# Substitutions in an antibody Fv against a chloroplast ATP synthase epsilon chain

A proline in a short loop between strands is the landmark of this site on the chloroplastic ATP synthase epsilon chain of *Emiliania huxleyi*. Beside it lies a hydrophobic stretch of sheet with charged residues around the rim.

Target sequence: MSLNVRVITPDRIVWDANAEELILPSSTGQLGILTDHAPLLTALDIGVMRLKTGGNWISFVLMEGFAEVEDNKITILCNGAEEGASIDASTAQAALEKVTLLVDEAATKKEKIEATIELRKAKARLQAVA

Starting Fv: VH: QVQLQESGPGLVKPSETLSLTCTVSGFSVSRSMLHWVRQAPGKGLEWLGVIMGNLKSLYNTPFTSRLTISVDTSKNQFSLKLSSVTAADTAVYYCARLSFDLTLHWGQGTLVTVSS VL: EIVLTQSPDFQSVTPKEKVTITCRASQSVGKYLHWYQQKPDQSPKLLIKHASESVSGIPSRFSGSGSGTDFTLTINSLEAEDAATYYCQQIYEKPITFGQGTKLEIK

Structure prediction before any mutation:
Amino acid sequence: MSLNVRVITPDRIVWDANAEELILPSSTGQLGILTDHAPLLTALDIGVMRLKTGGNWISFVLMEGFAEVEDNKITILCNGAEEGASIDASTAQAALEKVTLLVDEAATKKEKIEATIELRKAKARLQAVA
Amino acid sequence: QVQLQESGPGLVKPSETLSLTCTVSGFSVSRSMLHWVRQAPGKGLEWLGVIMGNLKSLYNTPFTSRLTISVDTSKNQFSLKLSSVTAADTAVYYCARLSFDLTLHWGQGTLVTVSS
Amino acid sequence: EIVLTQSPDFQSVTPKEKVTITCRASQSVGKYLHWYQQKPDQSPKLLIKHASESVSGIPSRFSGSGSGTDFTLTINSLEAEDAATYYCQQIYEKPITFGQGTKLEIK
């Protein structure tokens, strides 16, 4: 028995395959999905989705979006999705360090909000390569 | 139940901006992937673009310089603006929402005629 | 952009006959192809989703098959109300594209 997981962005279908287990970056915290999970609609934060397929875990960085779970089908509609395997670890680490400084040095409320969003993305990208 | 309804002027003059609104009920536009499609009289269907809530939009290549899709979450509406219209833009315009089974749910459509 | 080519463009058919409409994609769309029926002055109506999945409220005489690049819509035992224009649509990637349409008329 398996989950059917689809990840869709405005521009394409990023992923469509079966999975044994799924962990979502829900707005209320990390949410684990196994087979026969109750129906659910949840908002997703910028974060890491992990799915187990063929006994192995793979990761995606998801931008904001939402997910529906029903009858072992999980459909994720999000603004962006990036597979962890495509992310260079050293680049992700450097980006995190740079953005951390931008948050610390932000002079306006707008700059602080923008830098904080970039920080969340950079953290998720580094987490996804682990 | 999800419902979509297009509204706007049925007649637009050449070189002006075509402006349409789609009112969605049953779901929030901020949690939706929302599309515009058109059909010229006697012709096939042409996809114009999509918006994911009020975040990311993507337009079909011929329309990238003229088309804007935007969301008004307070009214639970999304809109289309197409600038510099010509007679070639005469069509029935449909709004649509992508459902979680990856099918489009369509509005009724509204005819817009571009004429002097 | 993925081009969908339908065949035939037009067919005049007798009631109760079997009708087959094909859709060929210029590159693989997997199973992400839908079939629509459109009658005059109406919005498109979904008939078959994901190449072959049934849609609630659609008569069982409509069926779909195929994957990848070659797809078929079949109407077993055509009825008079089936006179319409039929479109395939891929939703695999943007831009979303449609076939040019197949118009069915009743003899």

All structures and binding effects here come from computation, not measurement. Heavy- and light-chain residues carry H: and L:, target residues have no prefix, and numbering is sequential along each chain.

At the start, H:M33 and H:M52 lie against that proline, P10, and against L77. H:F100 covers L41, E68, T75 and L77, H:R31 leans on F66, and the light chain meets P10, D11, I13 and D16. Each round modifies the baseline, the best design so far.

## Round 1: H:L98→M/L:I91→V

Following H:L98→M/L:I91→V, the complex shows severely impaired predicted binding, and the baseline stands. H:L98 in CDR-H3 only grazes L77, as L:I91 in CDR-L3 does I13. The variant cannot be placed reliably on the target, and such slight contacts do not explain the loss. One or both residues may support the binding loops.

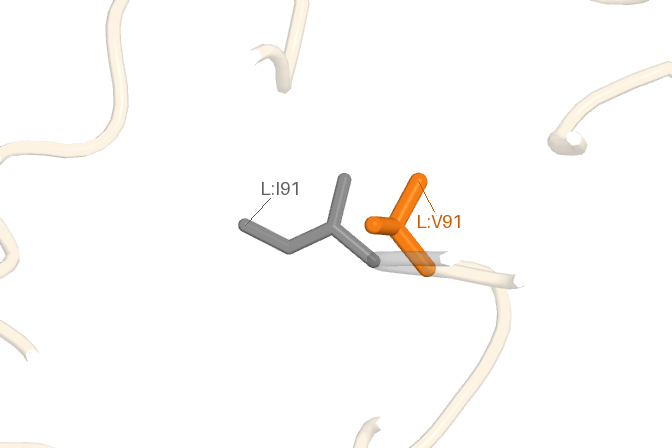
L:I91→V, with the old side chain gray and the new one orange; target residues, blue in close-ups, are too distant to appear here. Only one of the repeated predictions is pictured each time, with dashes for its possible hydrogen bonds; only those that persist from model to model count as bonds in the text.

## Round 2: H:M33→S

After H:M33→S, predicted binding is reduced, so methionine stays. This CDR-H1 side chain spans I8, T9, P10 and L77. The serine variant gives no trustworthy model of the complex, but a short polar group probably cannot cover that largely nonpolar patch.

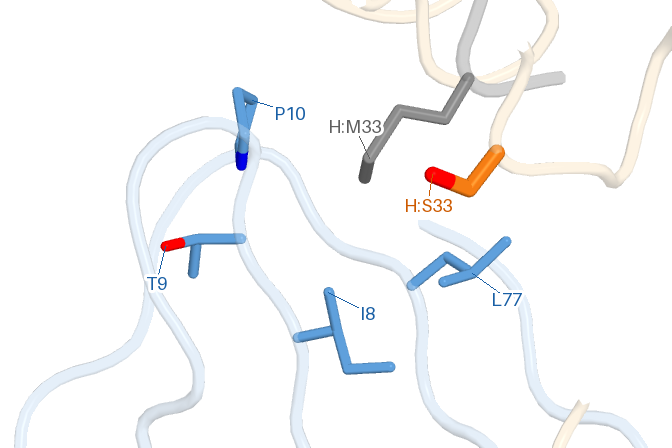
H:M33→S beside target I8, T9, P10 and L77.

## Round 3: H:L58→N/H:F100→R

The H:L58→N/H:F100→R variant is predicted to be about as good a binder as the baseline, and is not kept. In CDR-H2, leucine's packing on D11 gives way to an asparagine that touches P10 and hydrogen-bonds to its backbone and to D11. In CDR-H3, arginine gives up L41, T75 and L77 but makes a salt bridge with E68 and hydrogen bonds to R6 and K73. The new polar contacts may roughly repay the lost hydrophobic cover.

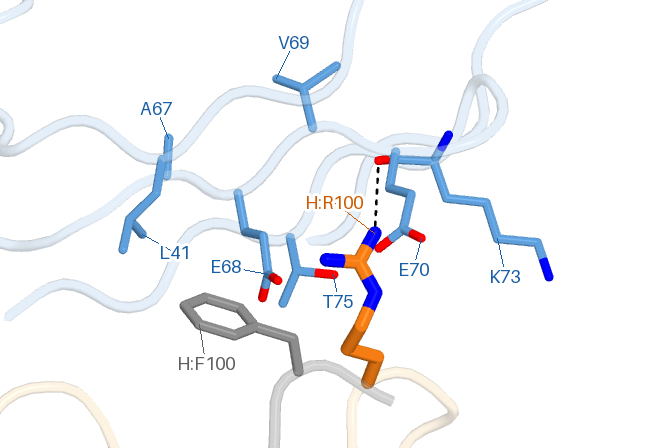
H:F100→R among target residues including L41, E68, K73 and T75.

## Round 4: H:R31→Y/L:Y92→Q

H:R31→Y/L:Y92→Q renders the Fv a stronger predicted binder, and both substitutions enter the baseline. Where arginine touched only F66, tyrosine rests on both L41 and F66, and its CDR-H1 neighbour H:F27 now reaches L41 too. An aromatic ring plausibly suits this nonpolar pair. In CDR-L3, L:Y92 merely brushed R12 and I13, whereas glutamine hydrogen-bonds to the I13 backbone, including through its own main chain. This round alone cannot divide the credit.

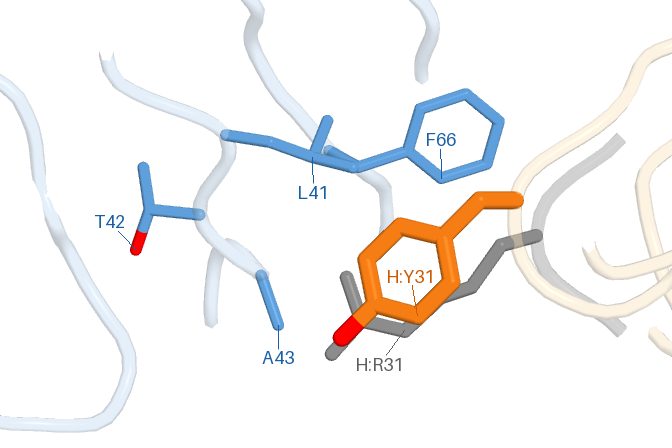
H:R31→Y beside target L41, T42, A43 and F66.

## Round 5: H:F100→N/H:L102→E

What H:F100→N/H:L102→E does is reduce predicted binding, so the pair is dropped. The baseline phenylalanine lies across L41, F66, E68, T75 and L77, while asparagine only skims the polar rim. At the other CDR-H3 position, glutamate gains a salt bridge with R6 but loses leucine's contact with I8. The ion pair apparently cannot make up for the lost packing, though either substitution could be responsible.

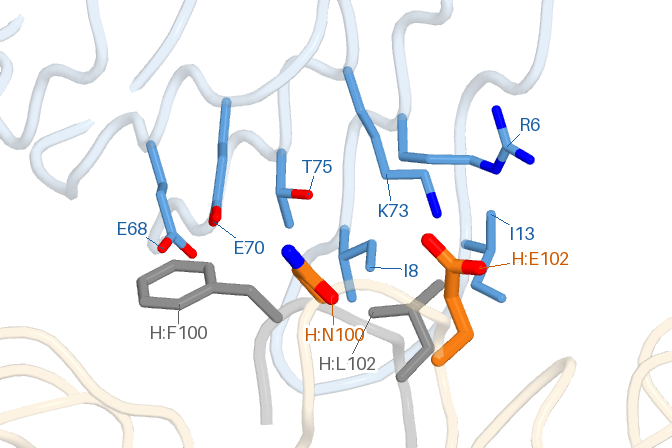
H:F100→N/H:L102→E with target residues including R6, I8, E68 and T75.

## Round 6: H:Y31→F/H:K56→F

Following H:Y31→F/H:K56→F, the modelled complex shows impaired binding, and the baseline holds. H:F31 keeps F66, but both it and H:F27 lose L41. In CDR-H2, H:F56 touches P10 and N79 just as lysine did. Uncovering L41 is a plausible cause, although a cost from replacing the lysine cannot be excluded.

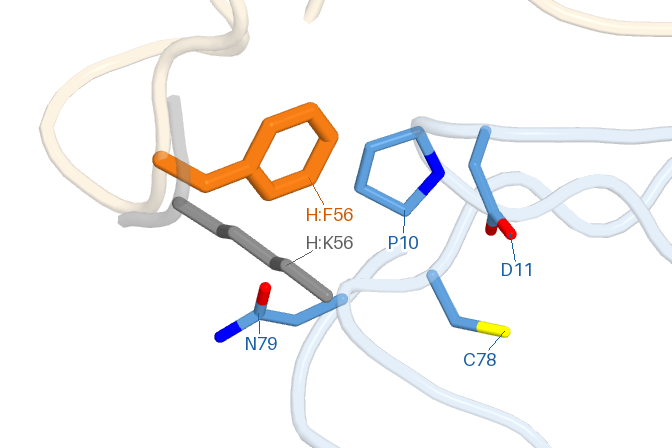
H:K56→F near target P10, D11, C78 and N79.

## Round 7: H:L55→G

After H:L55→G, predicted binding is enhanced, and glycine is carried forward. Leucine pressed against the polar E64 and N79, whereas glycine has no lasting contact. Its CDR-H2 neighbours adjust: H:N54 hydrogen-bonds to N79, and H:L58 picks up P10 as H:K56 leaves it. L:E93 also meets R12. Glycine may let the loop settle while removing a greasy group from polar surroundings.

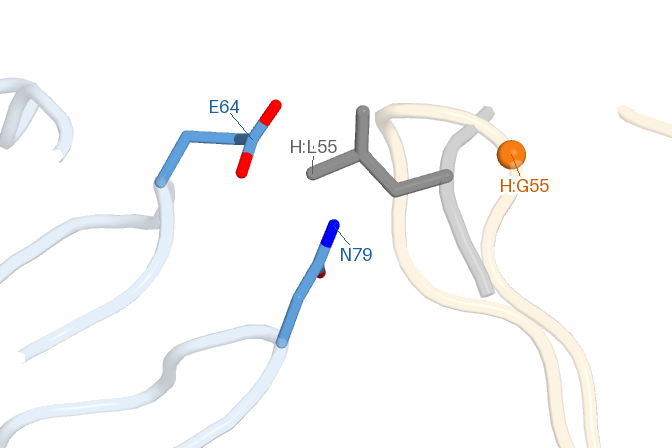
H:L55→G beside target E64 and N79.

## Round 8: L:K94→A

The L:K94→A variant is a better predicted binder than the baseline, and replaces it. Alanine gives up lysine's packing and hydrogen bond at P10, but still touches D11 and keeps the backbone-to-backbone hydrogen bond with it. H:M33 regains a contact with T9. The contacts do not fully explain the gain; perhaps a long, charged CDR-L3 side chain is costly to confine against this loop.

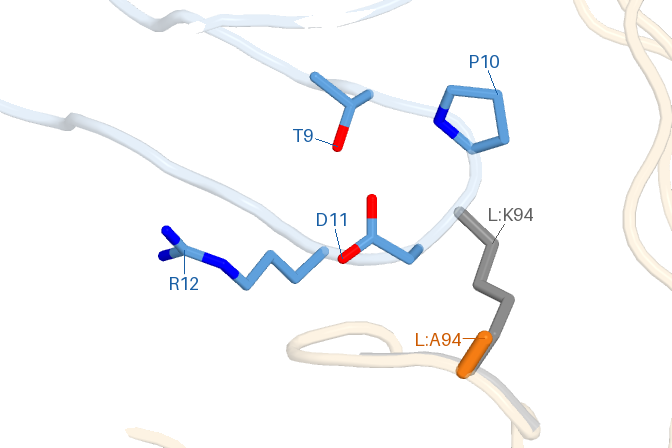
L:K94→A against target T9, P10, D11 and R12.

## Round 9: H:Y31→R/H:L58→H

H:Y31→R/H:L58→H renders the Fv a weaker predicted binder, and neither substitution is retained. Arginine holds F66 but lets go of L41. Histidine adds a hydrogen bond to D11 but loses leucine's contact with P10. Each sacrifices some nonpolar packing, so either could contribute.

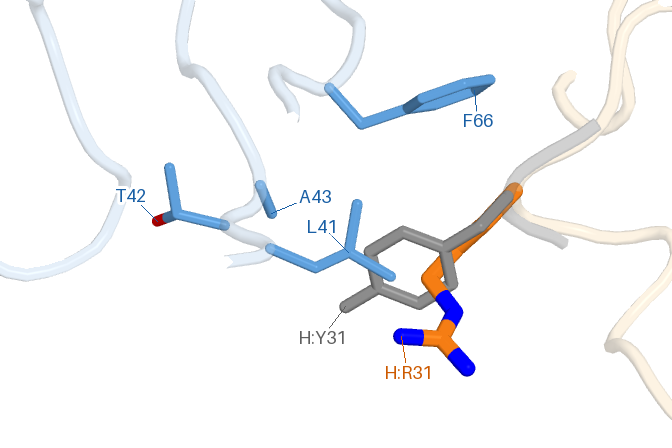
H:Y31→R with target L41, T42, A43 and F66.

## Round 10: L:Q92→R

What L:Q92→R does, basically, is leave predicted binding as it was, so glutamine remains. Arginine preserves the hydrogen bonding to the I13 backbone, and bringing its charge near R12 has no evident net cost. The backbone pairing probably matters more than which of these side chains is present.

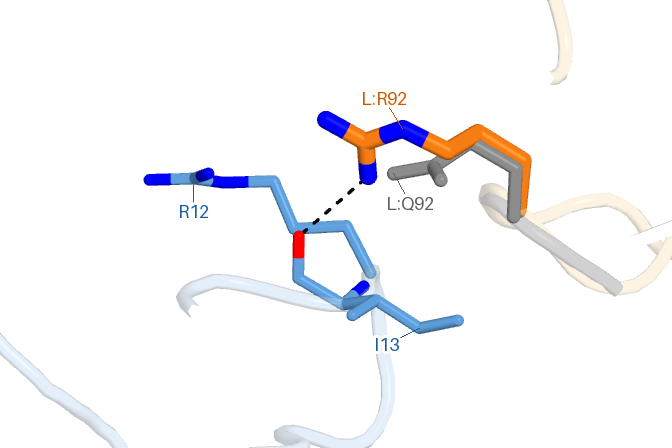
L:Q92→R alongside target R12 and I13.

## Round 11: H:L102→T/L:K31→A

Following H:L102→T/L:K31→A, the complex shows essentially unchanged computed binding, and the baseline stays. Threonine keeps R6 but loses I8, and alanine removes the CDR-L1 salt bridge with D16. Neighbours may compensate, since H:L98 now reaches I8 and L:Y32 both touches and hydrogen-bonds to R6.

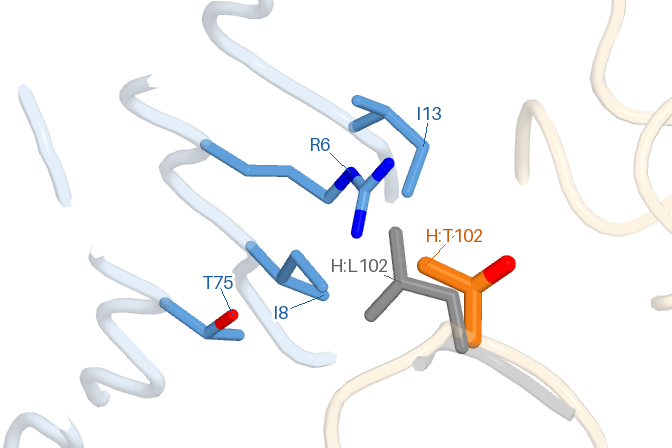
H:L102→T among target R6, I8, I13 and T75.

## Round 12: H:K56→Q

After H:K56→Q, predicted binding is practically unaltered, and lysine is kept. Lysine simply rests on N79, while glutamine adds hydrogen bonds to its side chain and backbone. These may do little more than replace bonds to water.

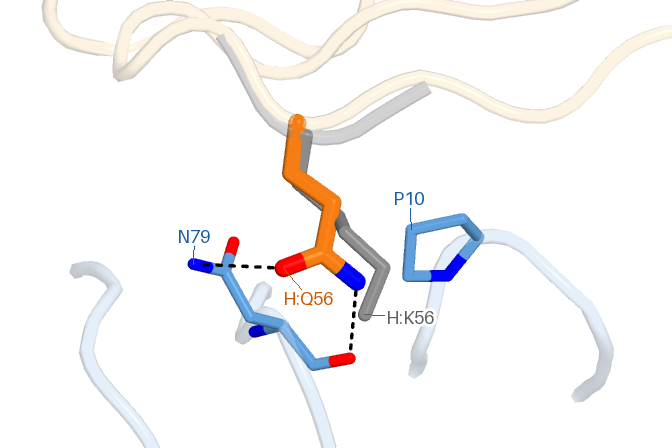
H:K56→Q near target P10 and N79.

## Round 13: H:Y31→R

The H:Y31→R variant is a worse predicted binder than the baseline, so tyrosine stays. This time arginine touches both L41 and F66, as tyrosine does, but H:F27 loses L41. Because the substitution comes alone, it isolates a preference for tyrosine over arginine. Every variant that replaces this tyrosine loses some contact with L41, directly or through H:F27, which suggests that it helps seat CDR-H1 there.

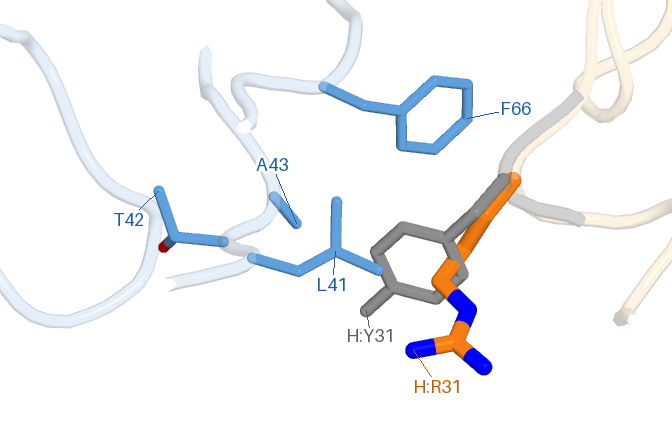
H:Y31→R facing target L41, T42, A43 and F66.

## Round 14: L:E93→R

L:E93→R renders the Fv neither appreciably stronger nor weaker as a predicted binder, and is not adopted. Both side chains lie against R12 from CDR-L3, with arginine bringing like charges together. The glutamate makes no salt bridge there, which may be why reversing its charge matters so little.

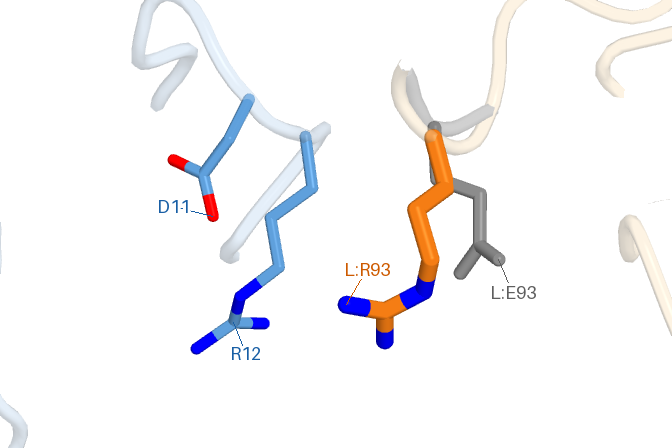
L:E93→R beside target D11 and R12.

## The resulting Fv: H:R31→Y/H:L55→G/L:Y92→Q/L:K94→A

The best design overall combines the substitutions of rounds 4, 7 and 8. It is predicted to bind far better than the start, and its interface is modelled with confidence.

Final Fv: VH: QVQLQESGPGLVKPSETLSLTCTVSGFSVSYSMLHWVRQAPGKGLEWLGVIMGNGKSLYNTPFTSRLTISVDTSKNQFSLKLSSVTAADTAVYYCARLSFDLTLHWGQGTLVTVSS VL: EIVLTQSPDFQSVTPKEKVTITCRASQSVGKYLHWYQQKPDQSPKLLIKHASESVSGIPSRFSGSGSGTDFTLTINSLEAEDAATYYCQQIQEAPITFGQGTKLEIK

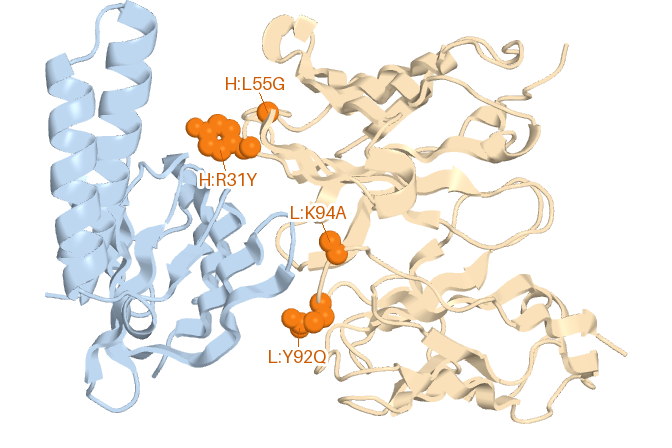
The whole final complex, with the target pale blue, the binder pale orange and the side chains that differ from the start as orange spheres.

## What this target wants from a binder

The predictions favor hydrophobic and aromatic cover of the sheet and the proline. H:Y31 sits on L41 and F66, helped at L41 by H:F27, while H:M33 and H:M52 bridge P10 and L77. H:F100 reaches from F66 across to T75 and L77, although arginine, paired with E68, is tolerated there alongside H:L58→N.

Around the target's loops they favor small residues: glycine over leucine at H:55, near N79, and alanine over lysine at L:94, next to D11. The light chain uses backbone hydrogen bonds from L:94 to D11 and from L:92 to I13, and accepts arginine at either L:92 or L:93.

The predictions argue against serine at H:33 and arginine at H:31. They also disfavor H:F100→N/H:L102→E, H:Y31→F/H:K56→F and especially the conservative-looking H:L98→M/L:I91→V, each tried only as a pair. Extra hydrogen bonds or salt bridges at the rim bring no dependable predicted gain, so preserving the central packing comes first.